# Editing a minibinder against a NEW3 domain protein

The target is the alpha-galactosidase NEW3 domain-containing protein from Euryarchaeota archaeon.

Target sequence: MIRISTMFIPYKLVLSEKRPVALEISIKNTGAESRLTSILVEVPYELSLNAGGYVRRKEQRLGTLKPGETKKITFYIFPKPTTGPGDYEIVITAMEHLDDYTYVAGETTKTVTLKVV

Starting binder sequence: GGSGSSGNYSPEQRAELRALEREFMRFERRVAREYQQILRRYQQRVAQNGNDDANFQQKERDLDRFDRKYRREWDQLWDRFDAVRSRKP

All structures and binding effects described here are computed predictions, not measurements.

## 1. S3Y

What does S3Y do in a binder loop where Ser3 has no lasting contact with the target?

Predicted affinity is essentially unchanged, and the starting design remains the current lead. Tyr3 reaches the target's Gly84, but this contact seems to add little.

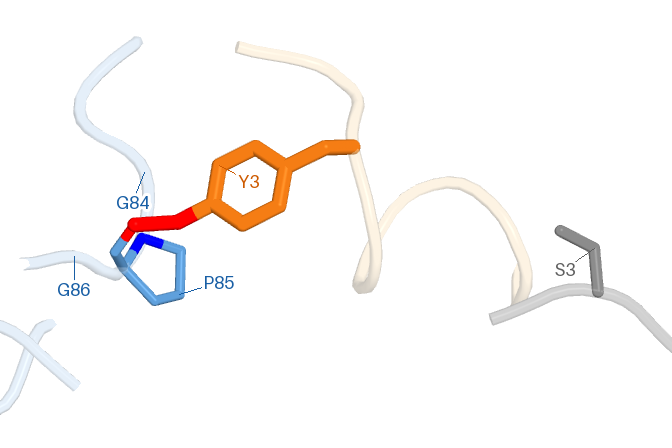
S3Y near target Gly84, Pro85 and Gly86, with the old binder overlaid on the new pose, the old side chain gray, the new one orange and target residues blue. Each close-up shows one of several predicted models, with close polar atoms joined by dashes; the discussion ignores those that don't recur across predictions.

## 2. F66Y, W74F and F81M

On binder helix 2, Phe66 touches target Tyr54, Trp74 covers target Gly52, Gly53, Lys80 and Pro81, and Phe81 meets target Pro81 and Thr82. What follows from combining F66Y, W74F and F81M?

The mutant is predicted to bind more weakly and is dropped. Its placement on the target is uncertain, and no single edit can be blamed.

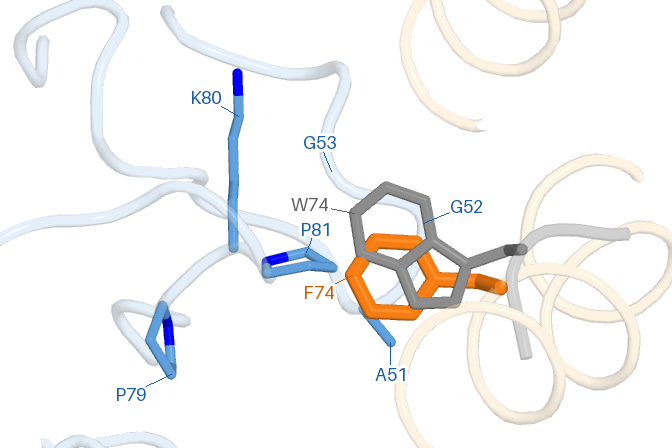
W74F beside target Gly52, Gly53, Lys80 and Pro81.

## 3. F66L

How does F66L fare on helix 2, where the binder's Phe66 rests against target Tyr54?

Predicted affinity increases, and F66L enters the current lead. Leu66 still contacts Tyr54, so a smaller, branched hydrophobic side chain may fit against that ring more comfortably.

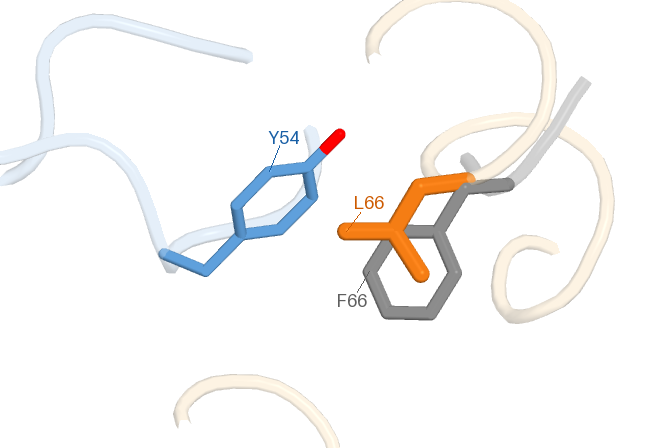
F66L beside target Tyr54.

## 4. F81W

The binder's Phe81 lies against target Pro81 and Thr82. What happens when F81W enlarges its ring?

Predicted affinity decreases sharply, so Phe81 stays. No reliable complex emerges, though one possibility is that tryptophan is too bulky for this spot.

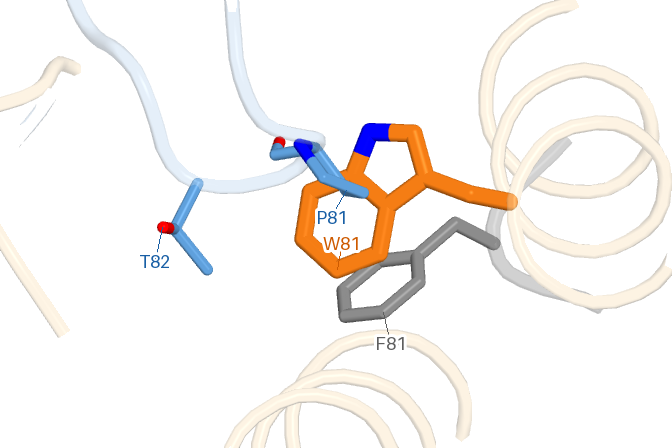
F81W with target Pro81 and Thr82.

## 5. W78Y

Trp78, on binder helix 2, spans the target's Lys18, Pro79, Lys80 and Pro81. What is the effect of W78Y?

The mutant is predicted to bind about as tightly, and the current lead keeps Trp78. Tyr78 loses Pro79 but retains the other partners, suggesting that a smaller aromatic ring can do much the same job.

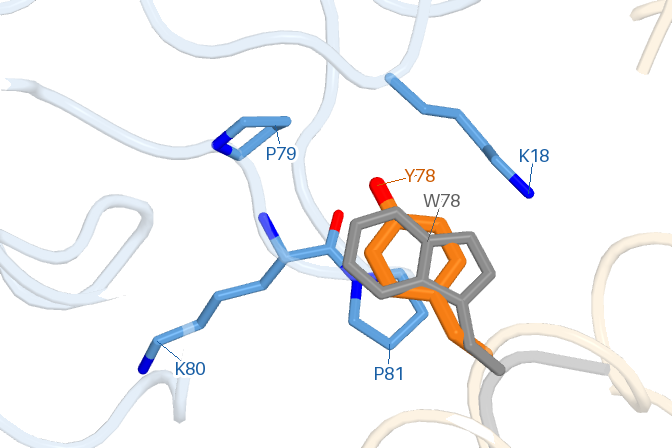
W78Y among target Lys18, Pro79, Lys80 and Pro81.

## 6. E21Y, V31F and L66Y

On binder helix 1, Glu21 grazes target Thr82, while Val31 joins helix 2's Leu66 against target Tyr54. What do E21Y, V31F and L66Y do together?

Much weaker binding is predicted, and none is kept. The model cannot place this mutant with confidence. Larger rings may crowd target Tyr54, but the edits' effects cannot be separated.

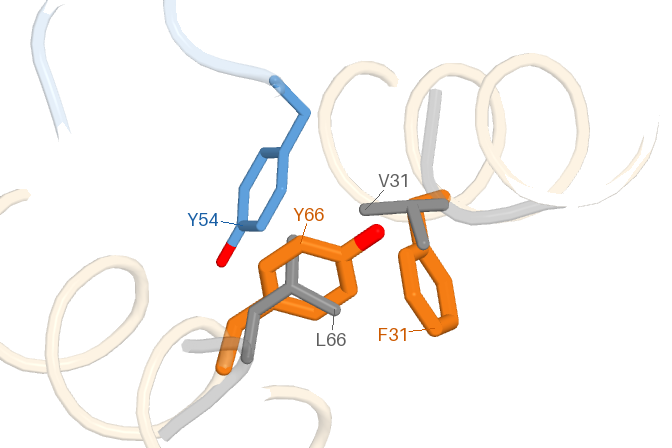
L66Y and V31F around target Tyr54.

## 7. L63M

Leu63, on binder helix 2, hydrogen-bonds through its backbone to target Tyr54. What does L63M change?

This mutant is predicted to bind more tightly and becomes the current lead, retaining F66L. Met63 only brushes target Tyr54 and Val55, and a hydrogen bond from binder Tyr42 to target Arg61 disappears. These contacts do not explain the gain.

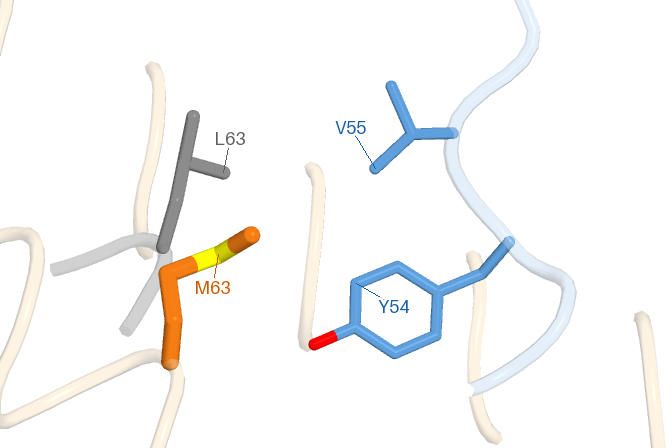
L63M near target Tyr54 and Val55.

## 8. Y35W

What comes of Y35W on helix 1, where the binder's Tyr35 sits against target Tyr54?

Predicted affinity decreases greatly, and Tyr35 is retained. Trp35 still meets Tyr54, so no lost partner accounts for the result. Its larger ring may simply fit less well.

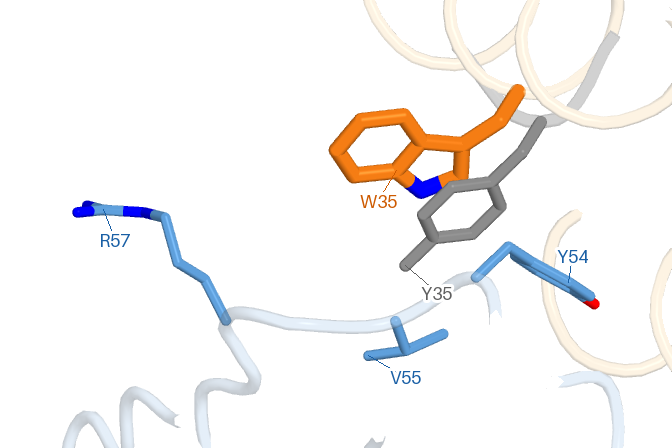
Y35W with target Tyr54, Val55 and Arg57.

## 9. F81E

How does the binder respond when F81E replaces the ring that covers target Pro81 and Thr82?

It is predicted to bind far more weakly, so the edit is discarded. There is no dependable bound structure to inspect, but charged glutamate is probably a poor substitute for a nonpolar face against proline.

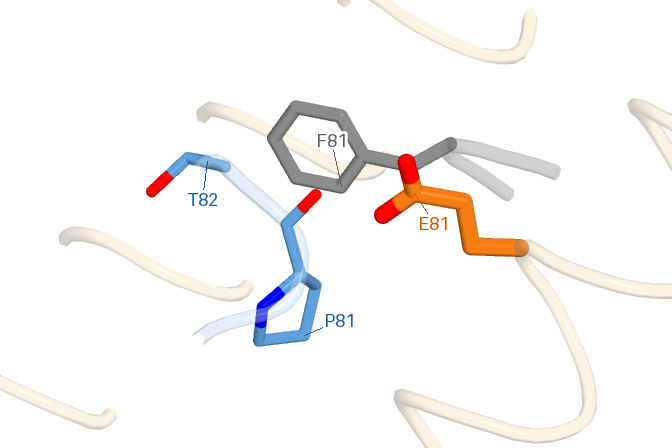
F81E beside target Pro81 and Thr82.

## 10. F24L, V31G and F81Y

Phe24, on binder helix 1, contacts target Lys80, Pro81 and Thr82. Binder Phe81 shares the latter two, and Val31 meets target Tyr54. Where do F24L, V31G and F81Y take the design?

Predicted affinity decreases, leaving the current lead unchanged. Leu24 loses target Lys80, Tyr81 loses target Thr82, and Gly31 scarcely reaches target Tyr54, against which binder Asp67 no longer rests. Binder Tyr42, Asp67 and Trp74 gain hydrogen bonds to target Arg61, Asn50 and the Ala51 backbone, respectively. These apparently cannot offset the combined loss of packing.

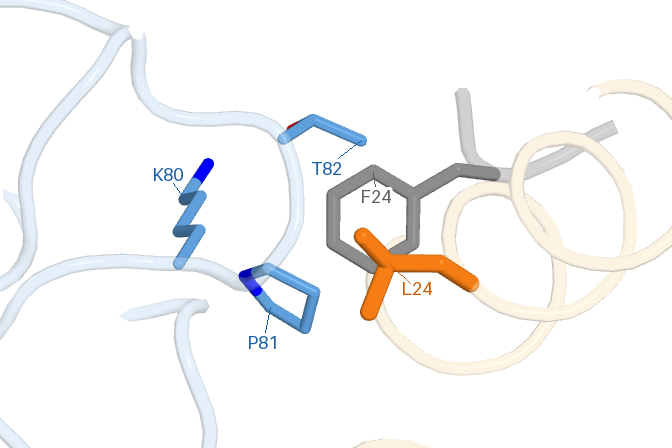
F24L with target Lys80, Pro81 and Thr82.

## 11. D67F

In the current lead, Asp67 on helix 2 lies against target Tyr54 and hydrogen-bonds to it. What does D67F bring?

The mutant is predicted to bind more weakly, and Asp67 stays. Phe67 contacts target Ala51, Gly52 and Tyr54, with a hydrogen bond from its own backbone to Tyr54, while binder Trp74 gains one to the Ala51 backbone. Despite these additions, a small polar side chain seems better suited here.

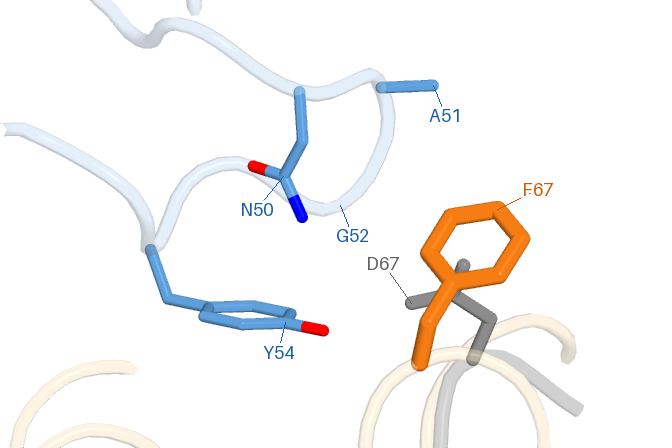
D67F among target Asn50, Ala51, Gly52 and Tyr54.

## 12. F24Y, D67M and W78I

The binder's Phe24 and Trp78 both lean on the target loop around Lys80 and Pro81, and Asp67 bonds to target Tyr54. How do F24Y, D67M and W78I fare together?

Predicted affinity decreases steeply, and all three are set aside. The binding geometry is uncertain. Losing both an aromatic face and a polar contact may contribute, but no edit is tested alone.

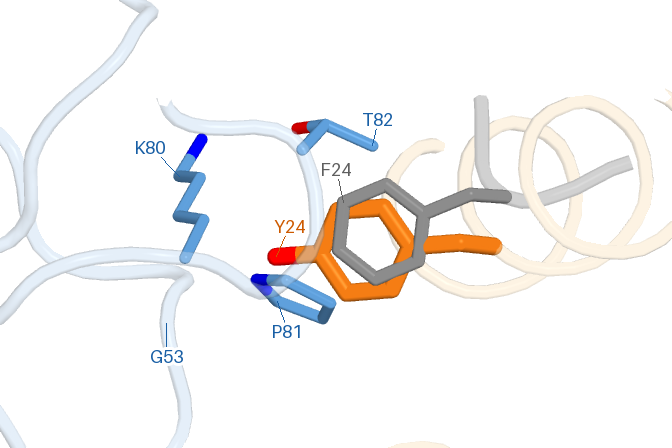
F24Y near target Gly53, Lys80, Pro81 and Thr82.

## 13. E28M

Glu28, on binder helix 1, forms a salt bridge with target Lys80. What happens with E28M?

Predicted affinity holds about steady, so the current lead keeps Glu28. Met28 settles against target Gly53 and Tyr54 instead, perhaps trading the salt bridge for packing of similar value.

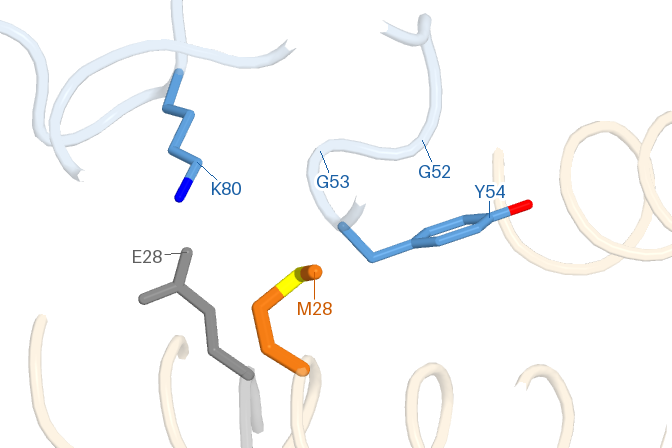
E28M with target Gly52, Gly53, Tyr54 and Lys80.

## 14. Y35K

What if Y35K puts a flexible, charged side chain where the binder's Tyr35 meets target Tyr54?

The mutant is predicted to bind much more weakly and is not kept. Lys35 hardly touches Tyr54, although binder Tyr42 regains its hydrogen bond to target Arg61. Together with Y35W, this suggests that the site prefers a ring of tyrosine's size.

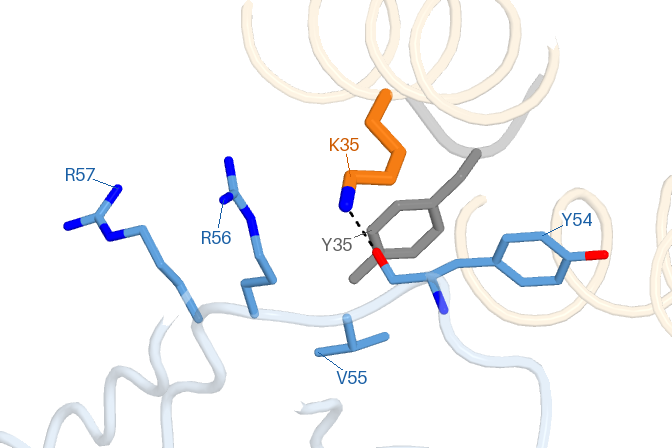
Y35K near target Tyr54, Val55, Arg56 and Arg57.

## 15. S6E, D52V and W74Y

Neither Ser6, in a binder loop, nor Asp52, on helix 2, contacts the target consistently, whereas Trp74 covers target Gly52, Gly53, Lys80 and Pro81. What results from S6E, D52V and W74Y?

Predicted affinity increases, and all three join the current lead. Glu6 has no stable partner, Val52 skims target Arg61, and Tyr74 keeps target Gly52 and Pro81. Tyrosine may sit better between those loops, but the contacts do not explain the gain, and credit belongs to the set.

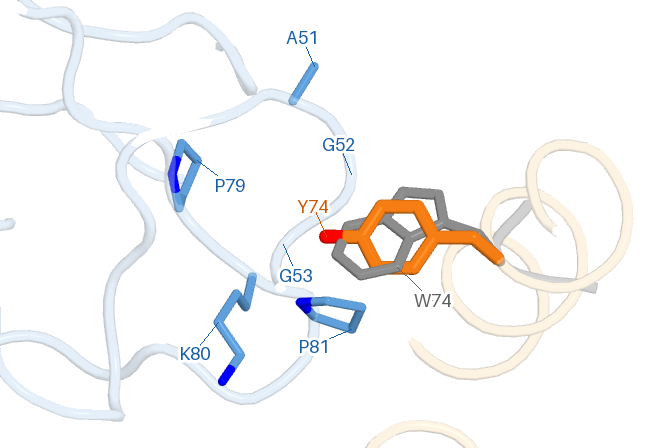
W74Y beside target Gly52, Gly53, Lys80 and Pro81.

## 16. F24Y, M63I and W78V

Binder Phe24 touches target Lys80, Pro81 and Thr82, the Met63 backbone now hydrogen-bonds to target Tyr54, and Trp78 spans target Lys18 and Pro79 through Pro81. What do F24Y, M63I and W78V do?

A large decrease in predicted affinity follows, and the edits are dropped. Tyr24 keeps the same partners, but Ile63 only grazes target Tyr54, and Val78 retains just target Pro81. Binder Asp53 gains a salt bridge to target Arg61. Reduced coverage at position 78 is a plausible cause, though it is not isolated.

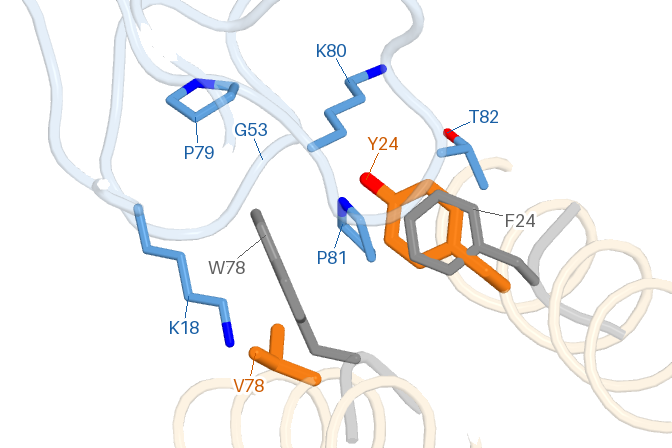
F24Y and W78V with target Lys18, Pro79, Lys80, Pro81 and Thr82.

## What does this target want from a binder?

The best design carries S6E, D52V, L63M, F66L and W74Y. It has a confidently modelled interface and is predicted to bind far more tightly than the starting binder.

Final binder sequence: GGSGSEGNYSPEQRAELRALEREFMRFERRVAREYQQILRRYQQRVAQNGNVDANFQQKERDMDRLDRKYRREYDQLWDRFDAVRSRKP

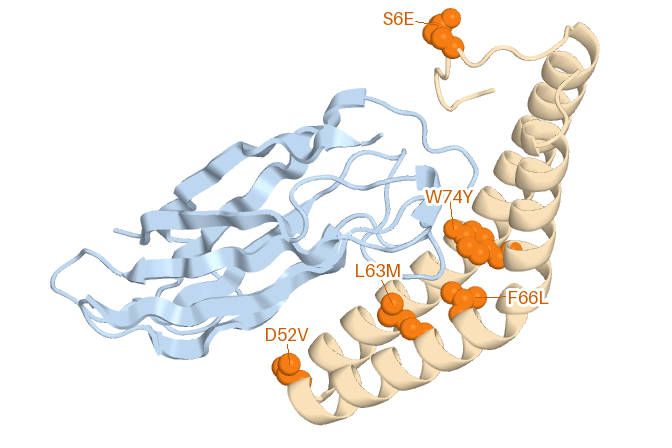
The whole final complex, with the target pale blue, the binder pale orange and side chains that differ from the start as orange spheres.

The predictions favor closely fitted packing on two target loop patches. Around target Tyr54, they favor binder Tyr35, the aliphatic side chains of Val31, Met63 and Leu66, and a hydrogen bond from Asp67. Single edits support each of these choices except Val31.

Around target Pro81, they favor aromatic faces from binder Phe24, Tyr74, Trp78 and Phe81. Tyrosine serves about equally at 78, while evidence for positions 24 and 74 comes only from combined edits. Binder Glu28 and Asp82 form salt bridges with target Lys80 and Lys18, respectively, although methionine can replace Glu28. Binder Arg85 hydrogen-bonds to the target's Pro81 backbone.

On the binder, the predictions argue against tryptophan or lysine at 35, tryptophan or glutamate at 81, and phenylalanine at 67. Less certainly, they discourage tyrosine at 66 and valine or isoleucine at 78. Extra bulk or added contacts alone do not ensure tighter predicted binding.